The surface covered by this nanobody joins three parts of its target, a helix-turn-helix domain-containing protein from Phascolarctobacterium: an N-terminal strand, a loop midway along the chain, and a C-terminal helix rich in nonpolar side chains. The binder's CDR3 runs along the strand and reaches the loop, while all three CDRs and part of the framework meet the helix. All structures and binding effects described here are computed, and none has been measured.

Target: MYDEIKLKGVGARIRNLRADQELTQFELAEKIGVSQTHLSNIECGRVQISLKLLLRIANVLERRLDYFLGLPSLPFADAAPQGSYTVEELGTLLQMLQLLKTTNH

Starting nanobody: DVQLVESGGGLVQPGGSLRLSCAASGFTLSTHAMSWFRQAPGKEREFIGAIFPSGGTTYYADSEKGRFTISRDNSKNTLYLQMNSLRPEDTAVYYCAAMPPLKGGLSDFRAYWGQGTLVTVSS

A model of the two together, with the target as the first chain:
């Protein structure tokens, strides 16, 4: 038995939060070290965002990763400072949180 | 095909202990993130903890109080949940789950579930 987990809306949440903070795509792209074109592709969903880059965006925009994934506050986020896990481990915890969200709907 | 089969559930008295097993087939357990969840009647499914593929590091949800331990035996392709000091509030169906490791970025993925095993803690 399995669930197909669709990761939607990450780019739109980045765009919305960036706009709420009155940053242009160019300004955010400079702060996170990518081209404006690359950020535009991420926000539109044309390009898959790396977990490393999402962490950098979360730091610049001052939001927890669960916001960008559309997750409720789950127990993982309080106990896992970013420096305590590899990038792959953090990504796996985020996938587990997404699985929990999907299962509870 | 990928299959996960939980076993070891049953009736146990408060204060007792129980070890649940999750036998995996169709994939090598140590290459996947493995986790335990539970769902009490009428409640939402709850994350218990996970064991990571590299190094076997474990992570537990804050709601568990050091009473539960996750482990794996790669030679038997089996995941375990050791539960101690059980209470009536631990009564639930317990599920194991498997998902592939993250590759390069956040993308759609497939998560596999077992059928669940019932644990009842009652006098």
């Amino acid at each position: 038995m399995y669930d197909e987990i669709k990761l939607k809306g990450v780019g739109a949440r980045i765009r919305n939060l960036r706009a709420d903070q009155e940053l242009t795509q160019f300004e955010l792209a400079e702060k996170i070290g990518v081209s404006q074109t690359h950020l535009s592709n991420i926000e539109c969903g044309r390009v898959q965002i790396s977990l490393k880059l999402l962490l950098r965006i979360a730091n610049v925009l001052e939001r927890r990763l669960d916001y960008f994934l559309g997750l409720p506050s789950l127990p993982f986020a309080d106990a896992a400072p970013q420096g305590s896990y590899t990038v792959e481990e953090l990504g796996t915890l985020l996938q587990m949180l997404q699985l929990l969200k999907t299962t509870n709907h | 095909d990928v299959q996960l089969v939980e076993s070891g559930g049953g009736l146990v008295q408060p204060g007792g202990s129980l070890r649940l097993s999750c036998a995996a087939s169709g994939f090598t357990l140590s290459t996947h993130a493995m986790s335990w969840f539970r769902q009490a009647p009428g409640k939402e499914r709850e994350f218990i903890g996970a064991i990571f593929p590299s190094g076997g590091t474990t992570y537990y949800a804050d709601s568990e109080k050091g009473r539960f331990t996750i482990s794996r035996d790669n030679s038997k392709n089996t995941l375990y949940l050791q539960m101690n000091s059980l209470r009536p509030e631990d009564t639930a169906v317990y599920y194991c789950a498997a998902m592939p490791p993250l590759k390069g970025g956040l993308s759609d993925f497939r998560a596999y579930w077992g059928q669940g095993t019932l644990v009842t803690v009652s006098s």

Numbering is sequential along each chain and follows no antibody scheme. Substitutions are always in the binder, and each variant is built on and compared with the incumbent, the best design so far.

Carrying F52→V/L106→Y, the binder is predicted to engage the target far less readily. In the starting design, F52 of CDR2 rests against target Y85, E89, T92 and L93, while L106 of CDR3 touches target L7 and L51. The variant has no reliable modelled placement. Valine may cover too little of the helix, or tyrosine may crowd a nonpolar recess, but the effects cannot be separated.

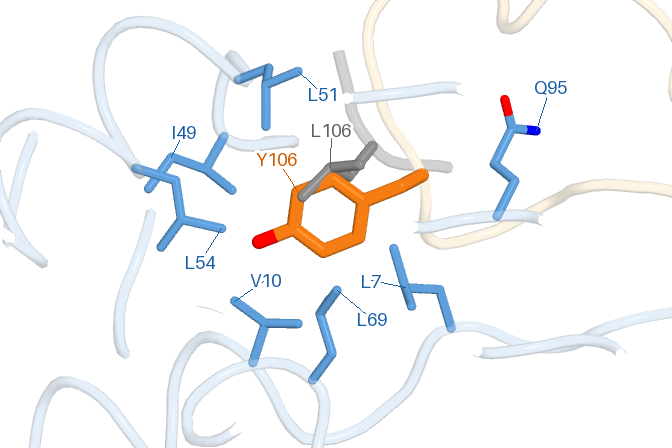
L106→Y is overlaid on the earlier pose near target L7, I49 and L51, with the old side chain gray, the new one orange and target residues blue. In every panel, a dashed line is a polar contact in that particular model; the text counts only contacts that most of the models share.

L102→S/G105→Y, both in CDR3, is likely an improvement. Leucine 102 touched target L51 and G91; serine lies against G91 and T92, with a backbone hydrogen bond to T92. Tyrosine 105 replaces glycine's backbone bond to target Q48 with packing along Q48, I49 and S50. Between them, binder G104 gains a main-chain bond with target L51, suggesting a better-seated CDR3. Both substitutions are carried forward.

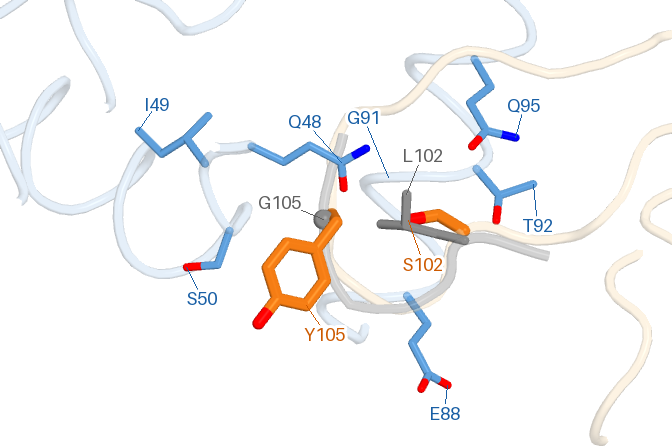
L102→S/G105→Y is shown with target Q48, I49, S50, G91 and T92.

In the G104→V/D108→E variant, the computed interaction is greatly weakened. The incumbent's G104 bonds to target L51, and its D108, also in CDR3, touches target K6 and bonds to the L7 backbone. No dependable complex emerges to show what replaces these contacts. Valine restricts the backbone and glutamate lengthens the side chain, and either could spoil the fit.

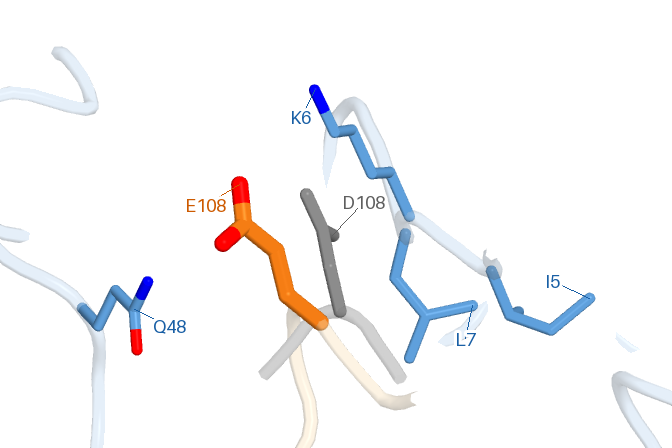
D108→E is shown beside target I5, K6 and L7.

With D108→N included, the binder is expected to outbind the incumbent. Asparagine keeps both the packing on target K6 and the bond to the L7 backbone. The starting salt bridge to K6 was already absent, so a neutral group of similar shape may serve at a lower cost in shedding water. Framework R45 also shifts, from target T103 and N104 to hydrogen bonds with L99 and T102. This variant becomes the incumbent.

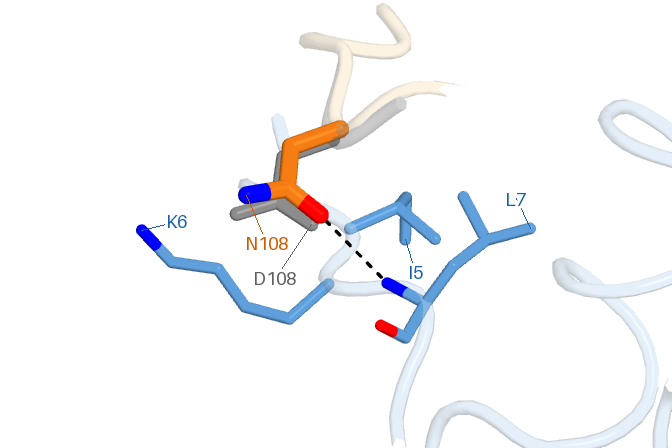
D108→N is shown beside target I5, K6 and L7.

Given M34→L/N108→Y, the binder is predicted to bind much less readily. Position 34 in CDR1 only grazes target M96 with either side chain. Tyrosine 108 leaves target K6 and L7 for E4, and binder L106 loses its main-chain bond with target I49. This disturbance points to the bulky tyrosine, although it is not tested alone.

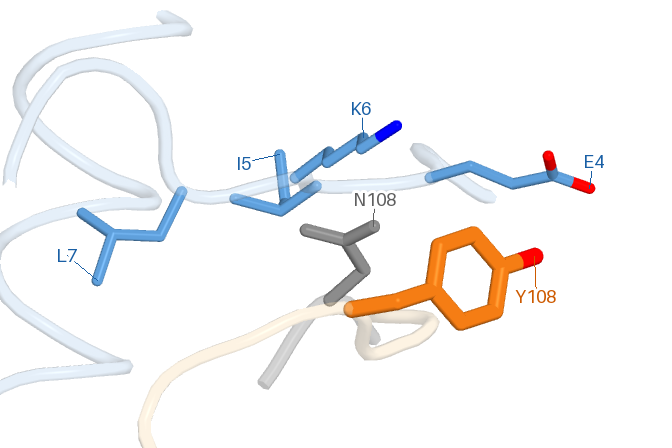
N108→Y appears with target E4, K6 and L7.

N108→P is likely a large setback. Proline still touches target K6, but the hydrogen bond to the L7 backbone disappears. With no hydrogen-bond donor and a constrained ring, proline seems poorly suited to this exposed stretch of target main chain.

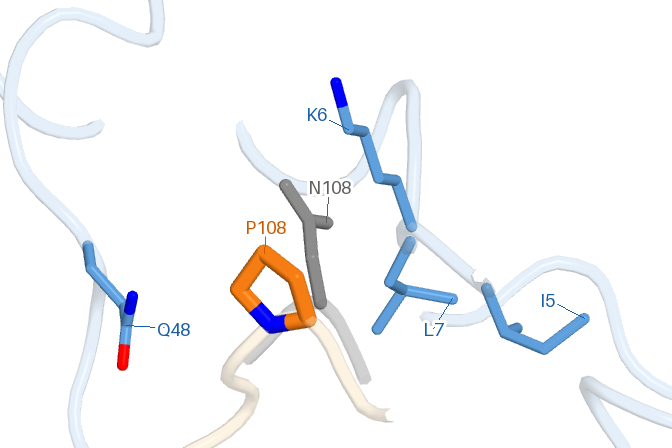
N108→P appears with target I5, K6 and L7.

In the Y59→W/P101→N variant, the modelled interaction is weakened. Tryptophan in CDR2 retains tyrosine's contacts with target Y85 and L93 and adds P75, F76 and P81. Asparagine in CDR3 bonds to target T92, which proline only brushed. Framework F47 loses target M96, but otherwise the contacts do little to explain the decline.

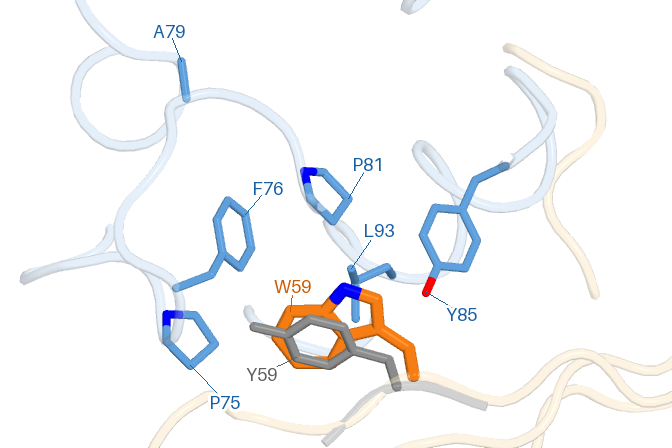
Y59→W is drawn among target P75, F76, P81, Y85 and L93.

As long as it carries F52→Y, the binder is expected to underperform the incumbent. The added hydroxyl bonds to the backbone of target E89, but the ring leaves L93, and binder T57 and T58 lose their hold on target Y85. The new bond apparently does not repay the disturbed CDR2 packing.

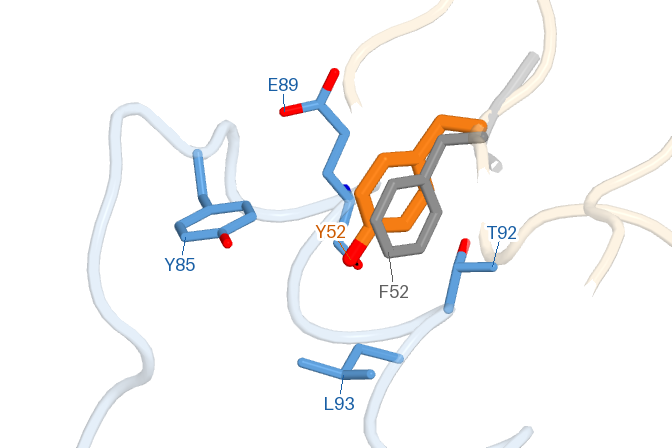
F52→Y is drawn against target Y85, E89, T92 and L93.

With A33→V in CDR1, the binder is predicted to engage far less readily. Alanine scarcely reaches target T92 and M96. Valine packs against T92, but nearby binder S35 loses target M96, suggesting that even modest extra bulk here unsettles the fit against the helix.

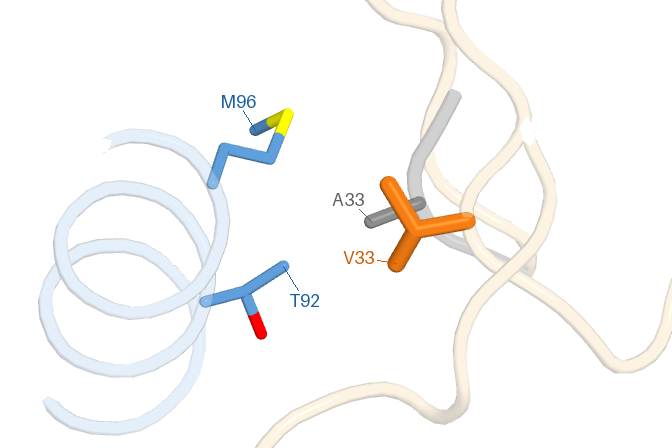
A33→V is shown facing target T92 and M96.

Y105→T is likely a wash. Tyrosine spread over target Q48, I49 and S50, whereas threonine hydrogen-bonds to Q48 and touches S50. This loop therefore seems not to require an aromatic partner. The incumbent keeps its tyrosine.

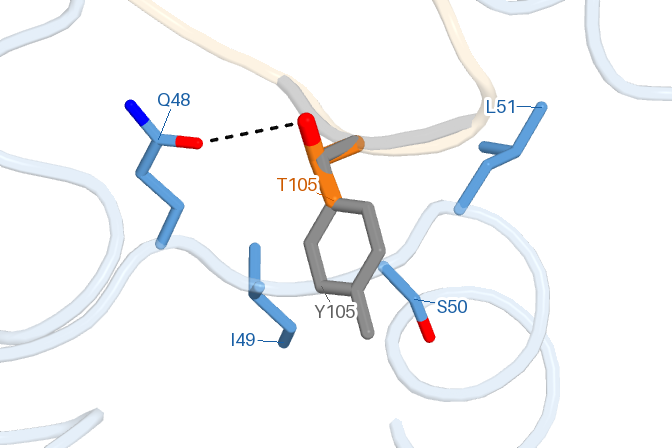
Y105→T is shown along target Q48, I49 and S50.

In the F52→Y/G104→R variant, the predicted interaction is much weaker. Tyrosine again bonds to the backbone of target E89, this time giving up Y85. Arginine forfeits glycine's main-chain bond with target L51 and only skims Q95. Since F52→Y alone costs less, arginine probably adds to the damage.

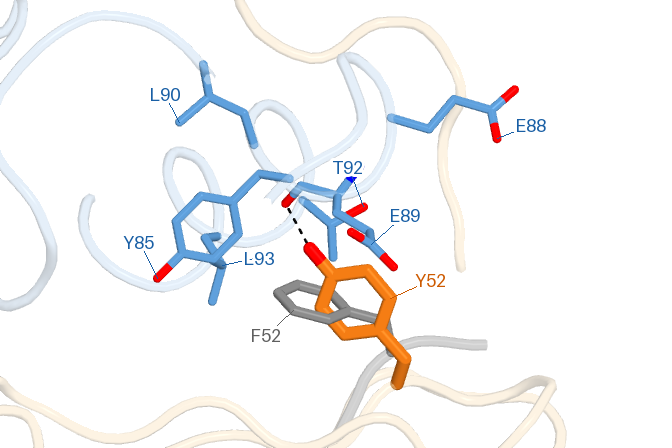
F52→Y appears with target Y85, E89, T92 and L93.

With Y59→I/F109→L included, the binder is expected to fall far behind the incumbent. Isoleucine keeps target Y85 and L93 and adds F76. Leucine in CDR3 preserves the main-chain pairing with target I5 and the contact with Q95, but loses phenylalanine's packing on I5 and L7. The ring may be needed to span strand and helix, though either substitution could contribute.

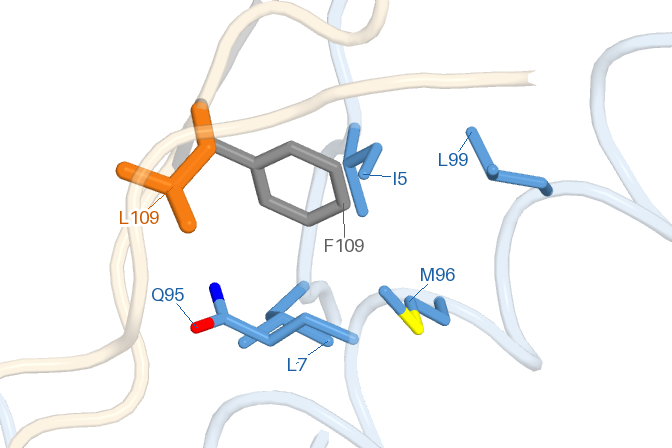
F109→L is drawn among target I5, L7 and Q95.

Bearing K103→S/Y105→V in CDR3, the binder is predicted to bind more readily. Serine, like lysine, hardly touches target E88. Valine retains target Q48 and S50 while releasing I49, and binder M99 gains target T92. Smaller side chains may let CDR3 settle more comfortably, but the contacts single out neither change. Both enter the incumbent.

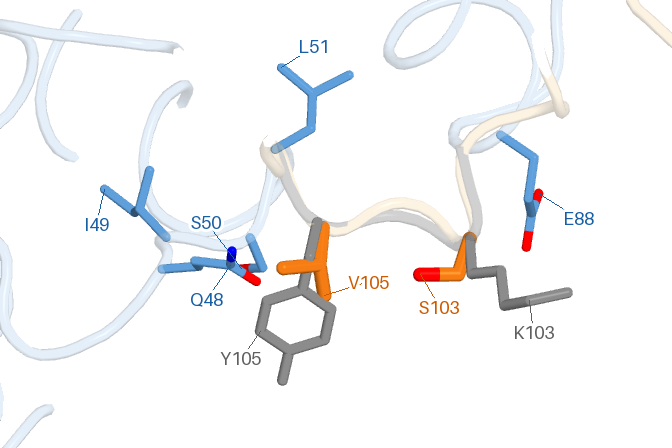
K103→S/Y105→V is shown with target Q48, I49, S50 and E88.

G104→R alone is likely a major setback. Here the main-chain bond with target L51 survives, and arginine adds a salt bridge to E88. Elsewhere, binder R45 loses its bonds to target L99 and T102, and binder F47 loses target L93. The local contacts do not explain the result; glycine may allow a turn that a side chain strains.

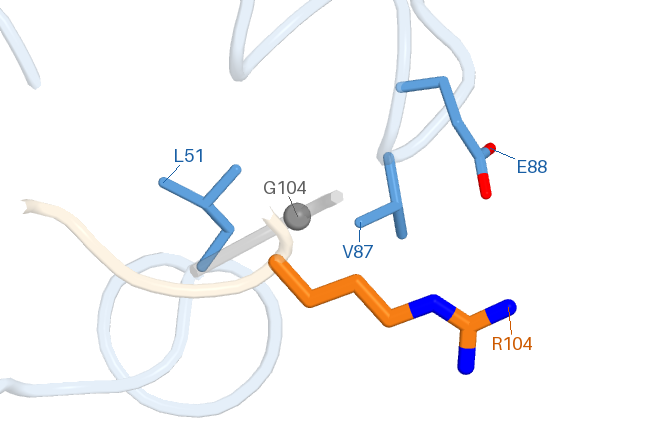
G104→R is shown near target L51, V87 and E88.

In the F52→N variant, the computed interaction is sharply weakened. Phenylalanine covered target Y85, E89, T92 and L93, and with asparagine the binder cannot be placed with confidence. A small polar amide is presumably a poor replacement for a broad nonpolar face.

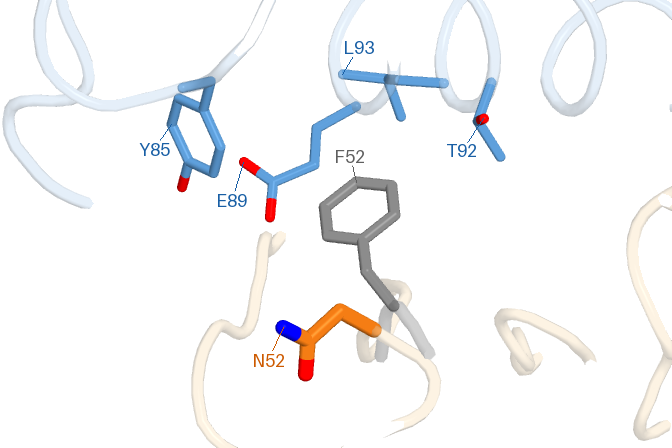
F52→N is overlaid on the earlier pose beside target Y85, E89, T92 and L93.

As long as F52→M/Y112→F is present, the binder is expected to trail the incumbent by a wide margin. Methionine holds target T92 and L93 but loses Y85 and E89, while phenylalanine at the end of CDR3 touches target Y2 as tyrosine did. The reduced coverage at 52 is the likelier cause, though the pairing leaves this unproven.

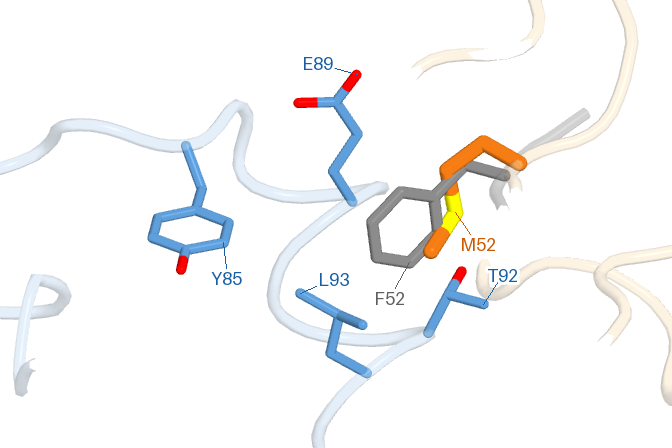
F52→M is drawn against target Y85, E89, T92 and L93.

Given S35→N/S102→R, the binder is predicted to engage much less readily. In the incumbent both serines lie against the helix, S35 of CDR1 at target M96 and S102 at target G91 and T92. The variant yields no trustworthy arrangement, so crowding by the larger side chains remains an inference.

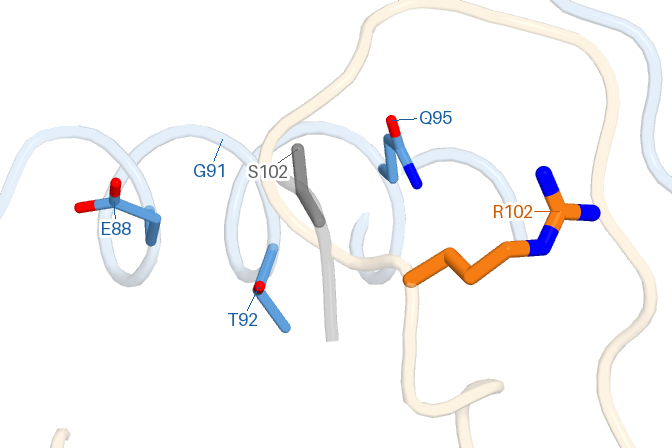
S102→R is overlaid on the earlier pose near target G91, T92 and Q95.

Y59→R/R110→K is likely a severe setback. Arginine 59 keeps target Y85 and L93, trades a bond to the P75 backbone for one to S84, and forms a salt bridge with E89. Lysine in CDR3 keeps target Y2 but loses the packing and salt bridge with E4. Binder F47 also loses target M96 and L100, and the new charge pair apparently cannot offset these losses.

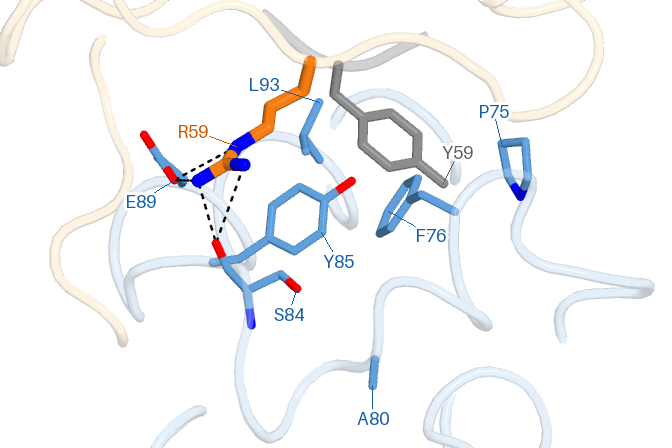
Y59→R appears among target P75, S84, Y85, E89 and L93.

In the S35→R/F109→L variant, the modelled interaction is greatly weakened. The incumbent's S35 meets target M96 and its F109 meets target I5, L7 and Q95, but the variant's position is too uncertain to assign contacts. Arginine may force bulk and charge against the methionine, while leucine may leave a gap beside the strand.

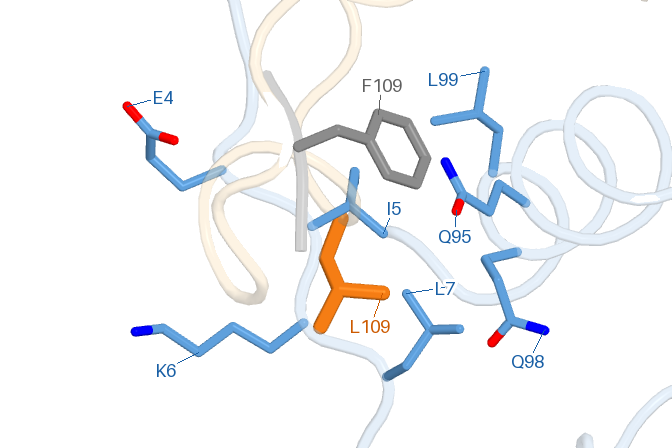
F109→L is overlaid on the earlier pose near target I5, L7 and Q95.

The best design of the series carries L102→S/K103→S/G105→V/D108→N relative to the start. It is predicted to bind far better than the starting nanobody, and its interface is modelled with confidence.

Final nanobody: DVQLVESGGGLVQPGGSLRLSCAASGFTLSTHAMSWFRQAPGKEREFIGAIFPSGGTTYYADSEKGRFTISRDNSKNTLYLQMNSLRPEDTAVYYCAAMPPSSGVLSNFRAYWGQGTLVTVSS

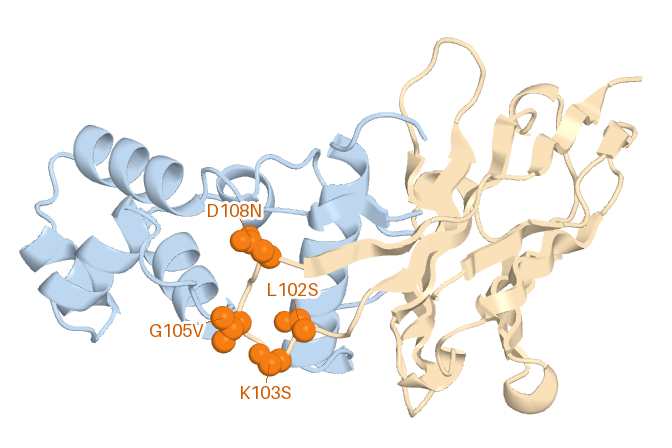
The final complex shows the target in pale blue and the binder in pale orange, with side chains that differ from the start as orange spheres.

Against the target's helix, the predictions favor nonpolar cover. Phenylalanine at binder position 52 outperforms both tyrosine and asparagine, and framework F37 and F47 between them cover target L93, M96, L97, L99 and L100. Small residues are favored close to the helix, at binder positions 33, 35 and 102, although only 33 is tested alone.

Along the target's strand and loop, the predictions favor a CDR3 that pairs backbone to backbone, with glycine at 104, a compact residue such as valine at 105, and asparagine at 108 to bond with the backbone of target L7. Paired substitutions also support, less directly, keeping binder Y59, L106 and F109 for packing and R110 for its salt bridge with target E4. The changes to avoid are added bulk at the close-fitting positions, proline at 108, and new hydrogen bonds or salt bridges that come at the expense of existing packing.